# Fitting a minibinder to an apple Copia-like domain

The surface we are covering is a largely helical face of a retrotransposon Copia-like N-terminal domain-containing protein from Malus, where hydrophobic side chains lie among charged ones. Our binder has 76 residues and meets it with three helices. Structures and binding outcomes here all come from computation, with nothing measured at the bench.

The target: MSNSVKIESLLGMLTIKLTDDNFLKWNFQFTSVLRGYDLFDHFTGESVCPPKFVLTTEMGVTTEISATYKTWIKTDMALLSLLLATLSDDAIKHVVGCKTSREVWTALQDRYLFVSSASVNHLKAELHTLQKGGDTIDKYLLRLKGIKD

The starting binder: SRRRERRREIKLELLARVARKLEKAKEEHGSNPTVLTDKMESVVDEFISEARRVLSRREVRELKRIVLRIVFALMQ

Modelled complex:
């Protein structure tokens, strides 16, 4: 019962087109809508594509395409189309060649949020040397690198 | 050089200021995600405008990504 919605109908709630200037608002709207319908897990990779072919104990892998695979692929293609419909022409250029919702989502996150380890480490060293604003910024730089232990 | 050192000091002061403003926005609007998002985007836009006056396009682009990562860390 929950979240049995036609995915294309969500486009009416996705009023923000992604540009270079509005990633934060676009990302907030997109993730909020998709999480509200339990459809965001394709983009994060938490929903994993099931095996394509039916397996049996007698025959092993068959040539029959499983129903769960067909359903998952249809869902993923609809989510991909929905995401693409929210992109400006400039943003689409960064996702040419992507074939899944996760691939497009990852490419966009990389485009707008990627920071190299070298850049972060250099900034940490500068903050440490000058001892300005370091307490606040250092806290958030640790989050950027992923917290270990 | 003195000019490169001064630019670096300005960069770090802008970062410290934006981090403080983002933290304040979270404290003031943390219970209203729509208002918080609008406020954080405004803070980021102000930082970018100020940074463009001092820093190269490449530096501003990299710093914008860092600042956005801080925003997402705060909004968790």
């Amino acid at each position: 019962m929950s979240n049995s919605v036609k995915i294309e109908s969500l486009l009416g709630m996705l009023t923000i087109k992604l540009t270079d200037d509005n990633f934060l608002k676009w990302n907030f709207q997109f993730t909020s809508v998709l999480r509200g319908y339990d459809l965001f897990d394709h983009f994060t990779g938490e929903s994993v594509c099931p095996p394509k072919f039916v397996l049996t104990t007698e025959m092993g892998v068959t040539t029959e395409i499983s129903a769960t695979y067909k359903t998952w692929i249809k869902t993923d293609m609809a989510l991909l189309s929905l995401l693409l419909a929210t992109l400006s022409d400039d943003a689409i250029k960064h996702v040419v060649g992507c074939k899944t919702s996760r691939e497009v989502w990852t490419a966009l996150q990389d485009r707008y949020l990627f920071v190299s380890s070298a850049s972060v480490n250099h900034l940490k060293a500068e903050l440490h040397t000058l001892q300005k604003g370091g307490d606040t910024i250092d806290k958030y730089l640790l989050r950027l690198k992923g917290i270990k232990d | 050089s003195r000019r490169r050192e001064r630019r670096r000091e300005i960069k770090l002061e802008l970062l410290a200021r934006v981090a403080r403003k983002l933290e304040k926005a979270k404290e003031e609007h943390g219970s209203n995600p729509t208002v918080l998002t609008d406020k954080m985007e405004s803070v980021v836009d102000e930082f970018i405008s100020e940074a463009r006056r001092v820093l190269s396009r490449r530096e501003v682009r990299e710093l914008k990504r860092i600042v956005l990562r801080i925003v997402f860390a705060l909004m968790q």

Each variant is compared with the template, our best design so far. The residues we change always belong to the binder, and the partners they touch belong to the target.

## Lys8 and Gly11

We begin in helix 1, with lysine in place of Arg8 and glycine in place of Lys11. Both original residues form salt bridges with target Glu126. What this pair produces is much weaker predicted binding. Lys8 keeps its bridge, but Gly11 has no steady contact, and glycine may also loosen the helix.

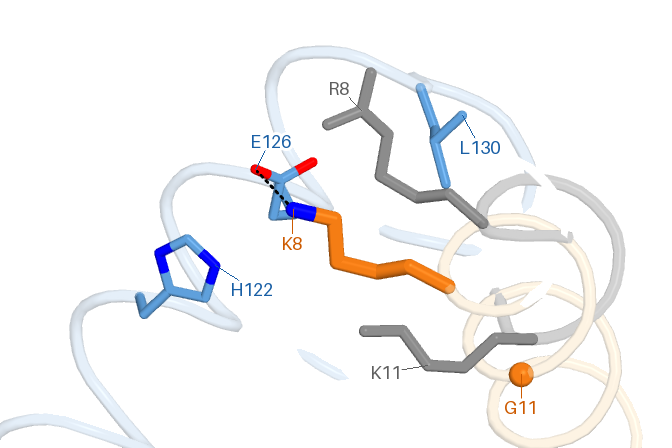
Lys8 and Gly11 near target Glu126, with old side chains gray, new ones orange and target residues blue. The close-ups each come from a single predicted structure, whose polar contacts are dashed; some don't hold up in repeat predictions, and the text doesn't count them.

## Lys65 and Ile69

In helix 3, take lysine in place of Arg65 and isoleucine in place of Arg69. Arg65 hydrogen-bonds to the target's Arg111 backbone and packs against Tyr112 and Leu113, while Arg69 grazes Leu113, Val115 and Leu144. When you put these in, predicted affinity falls sharply. No reliable pose emerges, so we cannot say which arginine is missed.

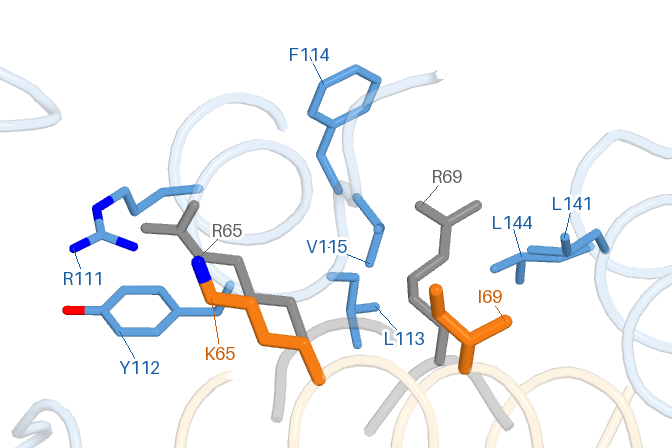
Lys65 and Ile69 beside target Arg111, Leu113 and Val115.

## Pro5, Phe12 and Glu38

Now we have proline in place of Glu5, phenylalanine in place of Leu12 and glutamate in place of Asp38. Glu5 has no steady partner, Leu12 rests on target Glu126, Leu127 and Leu130, and Asp38 pairs with Lys25. Introduced into the template, these produce a predicted loss in binding. Phe12 leaves Glu126, Glu38 loses the salt bridge, and proline may distort helix 1.

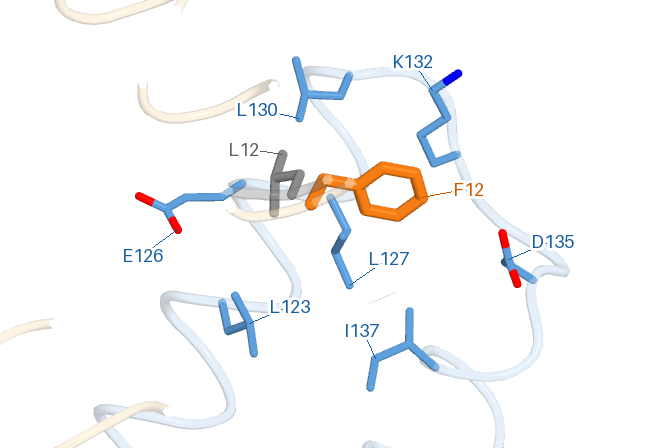
Phe12 near target Glu126, Leu127 and Leu130.

## Ser11, Tyr20 and Lys65

Consider serine in place of Lys11, tyrosine in place of Arg20 and lysine in place of Arg65. The old residues respectively bridge to target Glu126, brush Thr136 and bond to the Arg111 backbone. The modelled interaction loses much of its strength. Without a dependable pose, lost polar contacts are only a plausible explanation.

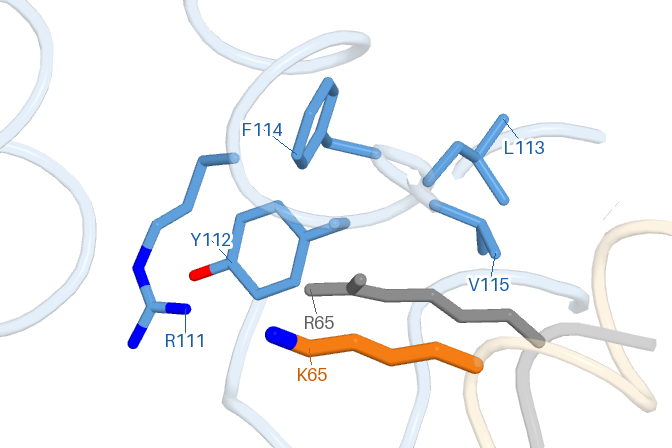
Lys65 beside target Arg111, Tyr112 and Leu113.

## Arg16 and Leu72

Here is arginine in place of Ala16, which skims target Ile137, and leucine in place of Phe72, which sits against Phe23, Leu24, Asn27 and Leu113. Predicted engagement of the target intensifies, and this becomes the template.

Arg16 reaches target Lys132, while Leu72 keeps Leu24 and Leu113. Binder Glu41 trades its Lys25 salt bridge for backbone hydrogen bonds, and binder Ala19 meets Tyr140. Perhaps the smaller leucine lets the helices settle, though either change could be responsible.

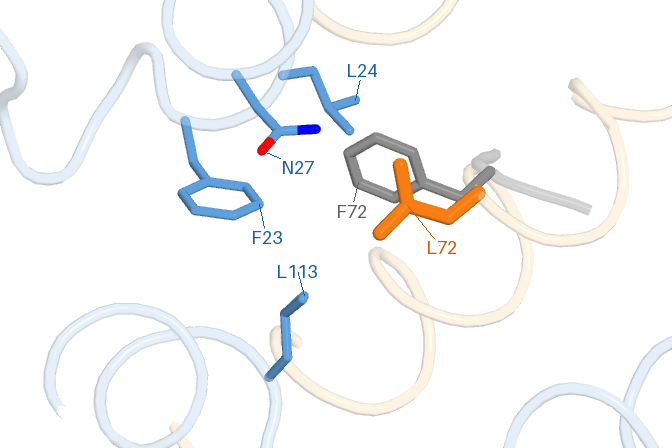
Leucine in place of Phe72, by target Leu24 and Leu113.

## Met11 and Thr69

Take methionine in place of Lys11, the partner of target Glu126, and threonine in place of Arg69. In this template, Arg69 lies against Leu113 and Ile147, bonds to the Ile147 backbone and pairs with Asp149. The predicted result is weaker binding. Met11 finds no steady partner, Thr69 bonds to the Phe114 backbone, and the binder shifts. Losing both charged anchors may let it slide.

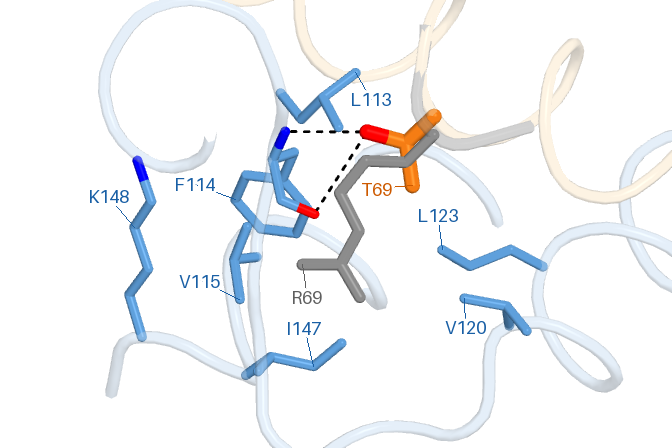
Thr69 near target Leu113, Phe114 and Ile147.

## Gln41, His61 and Val73

Next come glutamine in place of Glu41, histidine in place of Arg61 and valine in place of Ala73. Only Glu41 has steady contacts, with target Asn22, Leu24 and Lys25. With these in, predicted affinity drops steeply. Gln41 bonds to the Asp21 and Leu24 backbones, and the other two make only glancing contact. Helix 1 loses salt bridges to Glu126 and Lys139, suggesting a disturbance that spreads across the interface.

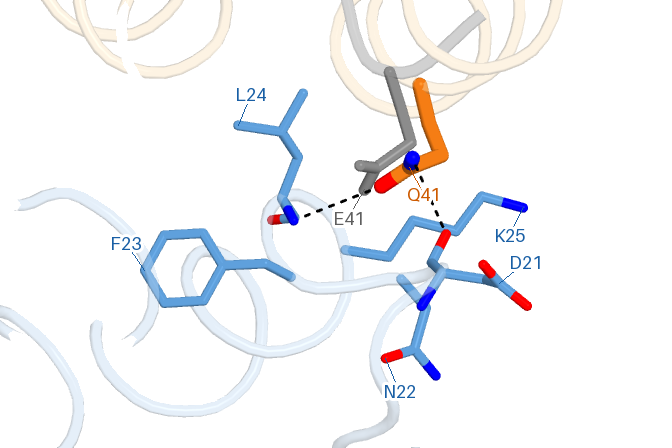
Gln41 by target Asp21, Leu24 and Lys25.

## Tyr9, Ile37 and Leu38

Try tyrosine in place of Glu9, isoleucine in place of Thr37 and leucine in place of Asp38. Glu9 grazes target Leu130, Thr37 contacts Leu24, Lys25 and Phe28, and Asp38 pairs with Lys25. These produce no net change in predicted binding, so the template stays. Tyr9 has no steady partner, Ile37 keeps Leu24 and Phe28, and Leu38 leans on Lys25. Hydrophobic packing may offset the lost salt bridge.

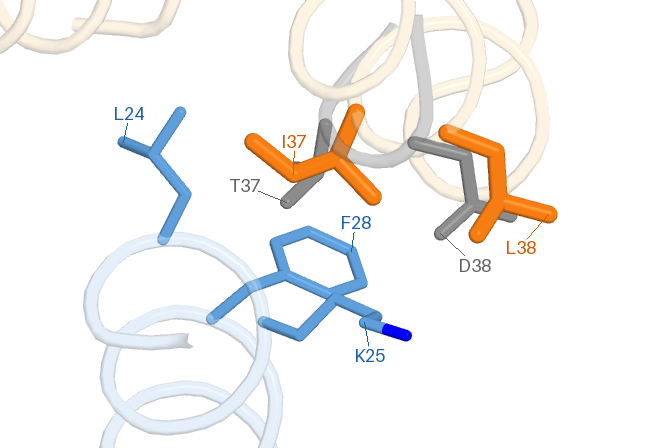
Ile37 and Leu38 facing target Leu24, Lys25 and Phe28.

## Ile23 and Thr69

With isoleucine in place of Glu23 and threonine in place of Arg69, we change the partners of target Lys139 and Asp149. The computed interaction is far weaker than the template's. Ile23 merely brushes Gln131, and Thr69 meets Phe114 and Leu123. The binder shifts again, losing contacts with Glu126, which suggests these charges help hold it in register.

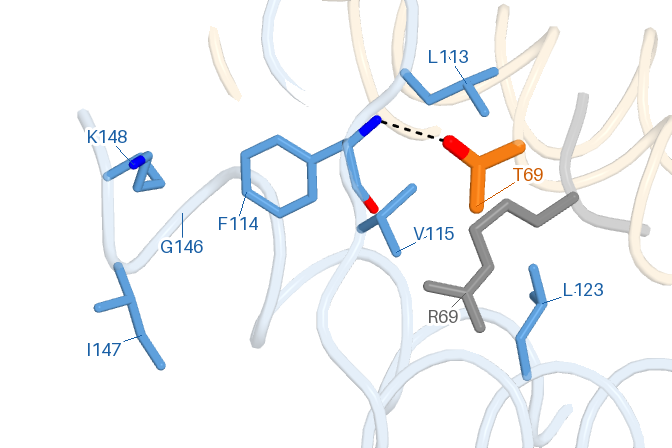
Thr69 near target Phe114, Leu123 and Ile147.

## Asp13, Arg23 and Val68

Now take aspartate in place of Glu13, arginine in place of Glu23 and valine in place of Leu68. Glu13 has no steady partner, Glu23 pairs with target Lys139, and Leu68 covers Leu24 and Leu113. Predicted engagement wanes dramatically, leaving no trustworthy pose. Arginine could repel Lys139, and valine may be too short for the two leucines.

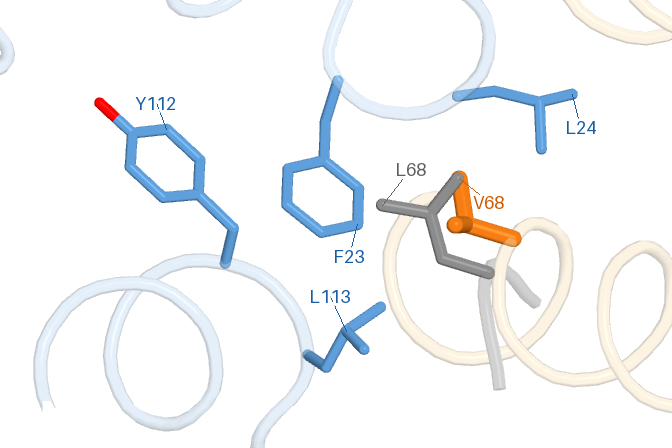
Val68 near target Leu24 and Leu113.

## Asp37, Val66 and Asp73

We put aspartate in place of Thr37, valine in place of Ile66 and aspartate in place of Ala73. Thr37 contacts target Leu24, Lys25 and Phe28, Ile66 contacts Val115 and Leu123, and Ala73 has no steady partner. What these produce is far weaker predicted binding. The aspartates gain salt bridges to Lys25 and Arg143, but Asp37 loses Leu24 and Val66 loses Leu123. The new charges apparently cannot repay the lost packing.

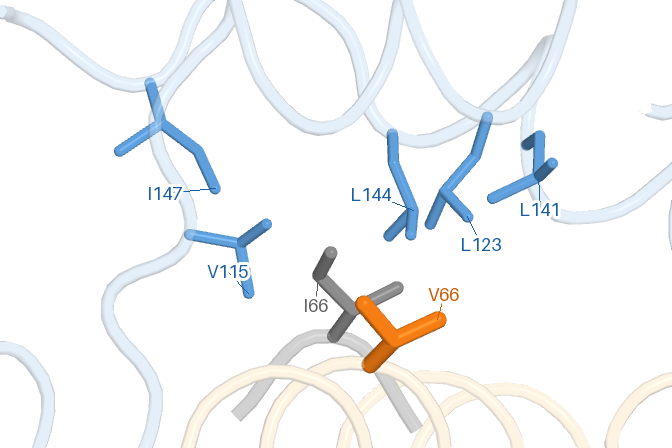
Val66 near target Val115 and Leu123.

## Phe12, Met16 and Leu40

Consider phenylalanine in place of Leu12, methionine in place of Arg16 and leucine in place of Met40. Leu12 rests on target Glu126, Leu127 and Leu130, Arg16 on Lys132, and Met40 grazes Leu24. When you make these changes, predicted affinity falls. Phe12 exchanges Glu126 for Gln131, Met16 meets Ile137, and Leu40 still grazes Leu24. Binder Glu23 loses its Lys139 bridge, perhaps because the ring displaces helix 1.

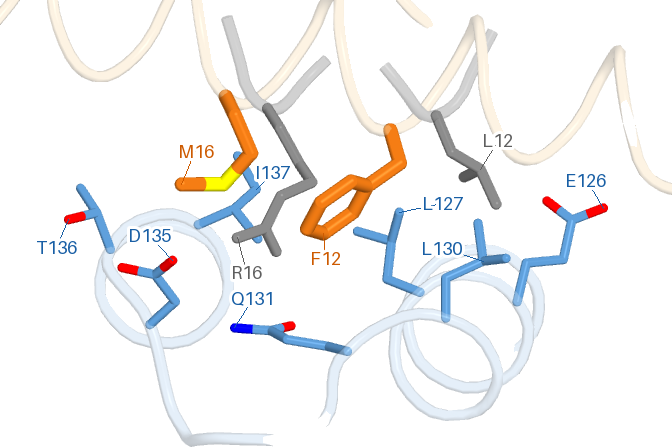
Phe12 and Met16 near target Leu127, Leu130 and Ile137.

## Ile19 and Leu64

Here we have isoleucine in place of Ala19, which touches target Tyr140, and leucine in place of Lys64, which bonds to the Asp20 backbone. Together they produce a large predicted loss in binding, and no convincing pose. Isoleucine may crowd a tight spot, and leucine's side chain cannot donate that hydrogen bond.

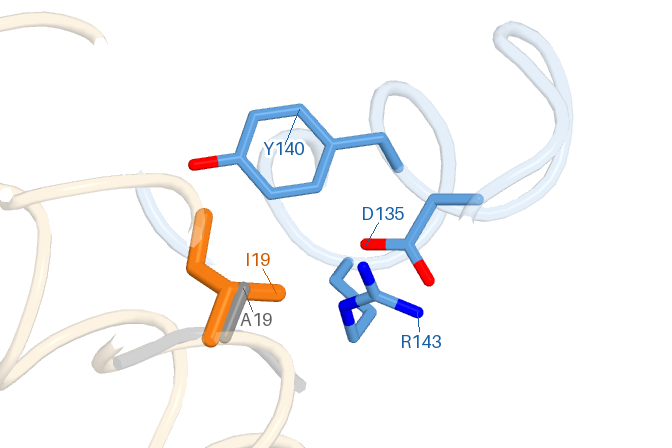
Ile19 near target Tyr140, with the variant laid onto the earlier design's pose.

## Thr68 and Glu69

Take threonine in place of Leu68, which covers target Leu24 and Leu113, and glutamate in place of Arg69, which reaches Ile147 and Asp149. The modelled interaction weakens greatly, and the binder's placement is uncertain. Threonine offers less hydrophobic surface, and glutamate could repel Asp149.

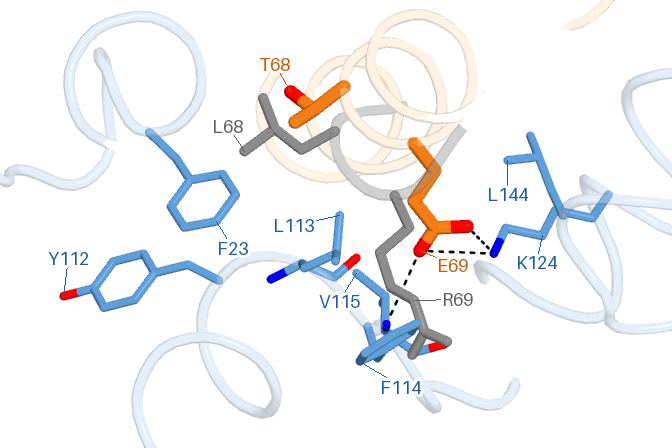
Thr68 and Glu69 near target Tyr112, Leu113 and Val115.

## Glu38, Leu41 and Glu69

Now try glutamate in place of Asp38, leucine in place of Glu41 and glutamate in place of Arg69. The first two original residues hold target Lys25, and Arg69 pairs with Asp149. Predicted engagement fades severely. No credible pose results, though disrupting polar contacts at two separate sites is a likely cause.

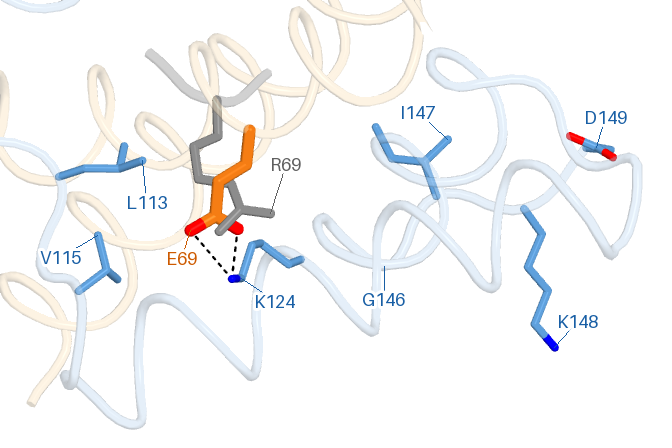
Glu69 near target Ile147, Lys148 and Asp149.

## Val37, His61 and Ala71

We put valine in place of Thr37, histidine in place of Arg61 and alanine in place of Val71. Thr37 contacts target Leu24, Lys25 and Phe28, Arg61 has no steady partner, and Val71 touches Leu24. What these produce is tighter predicted binding, and we have a new template.

The partners stay the same, so contacts alone do not explain the gain. Valine swaps threonine's hydroxyl for a methyl, which may suit this hydrophobic patch, and alanine may allow a closer approach.

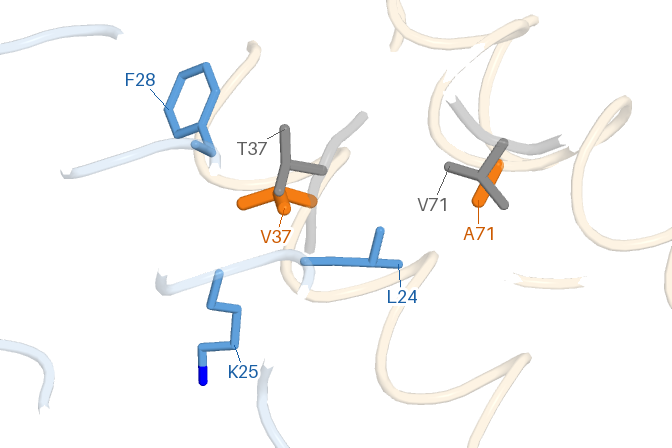
Val37 and Ala71 by target Leu24, Lys25 and Phe28.

## What this target wants

That last template is our best design, predicted to bind far better than the start, with a confidently modelled interface. It carries Arg16, Val37, His61, Ala71 and Leu72.

Its sequence: SRRRERRREIKLELLRRVARKLEKAKEEHGSNPTVLVDKMESVVDEFISEARRVLSRREVHELKRIVLRIALALMQ

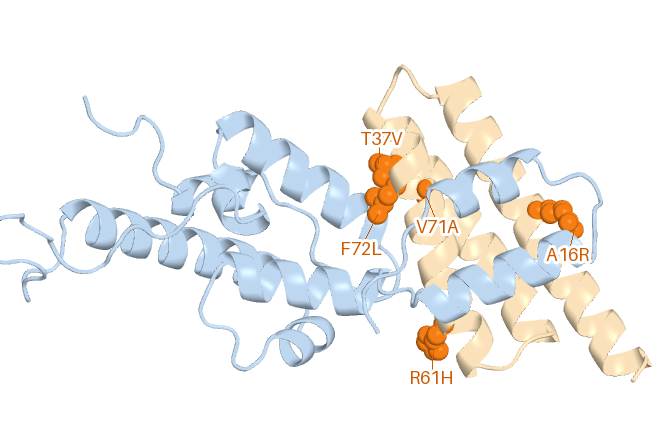
The final complex, with the target pale blue, the binder pale orange and changed side chains as orange spheres.

Because changes came in groups, lessons about single positions are inferences. The predictions favor modest hydrophobic side chains around target Leu24, Phe28 and Leu113: valine at binder position 37, alanine at 71, and leucine at 68 and 72. They also favor keeping binder Ile66 against target Val115 and Leu123, and binder Leu12 against Leu127 and Leu130.

Around this packing, they favor binder Lys11 opposite target Glu126, and binder Glu23 opposite Lys139. Binder Glu41, Lys64, Arg65 and Arg69 supply hydrogen bonds to the target's backbone, while binder Asp38 looks more negotiable.

What the predictions discourage is removing or reversing those anchoring charges, adding bulk at binder positions 12 and 19, shortening 66 or 68, and trading hydrophobic packing for new salt bridges.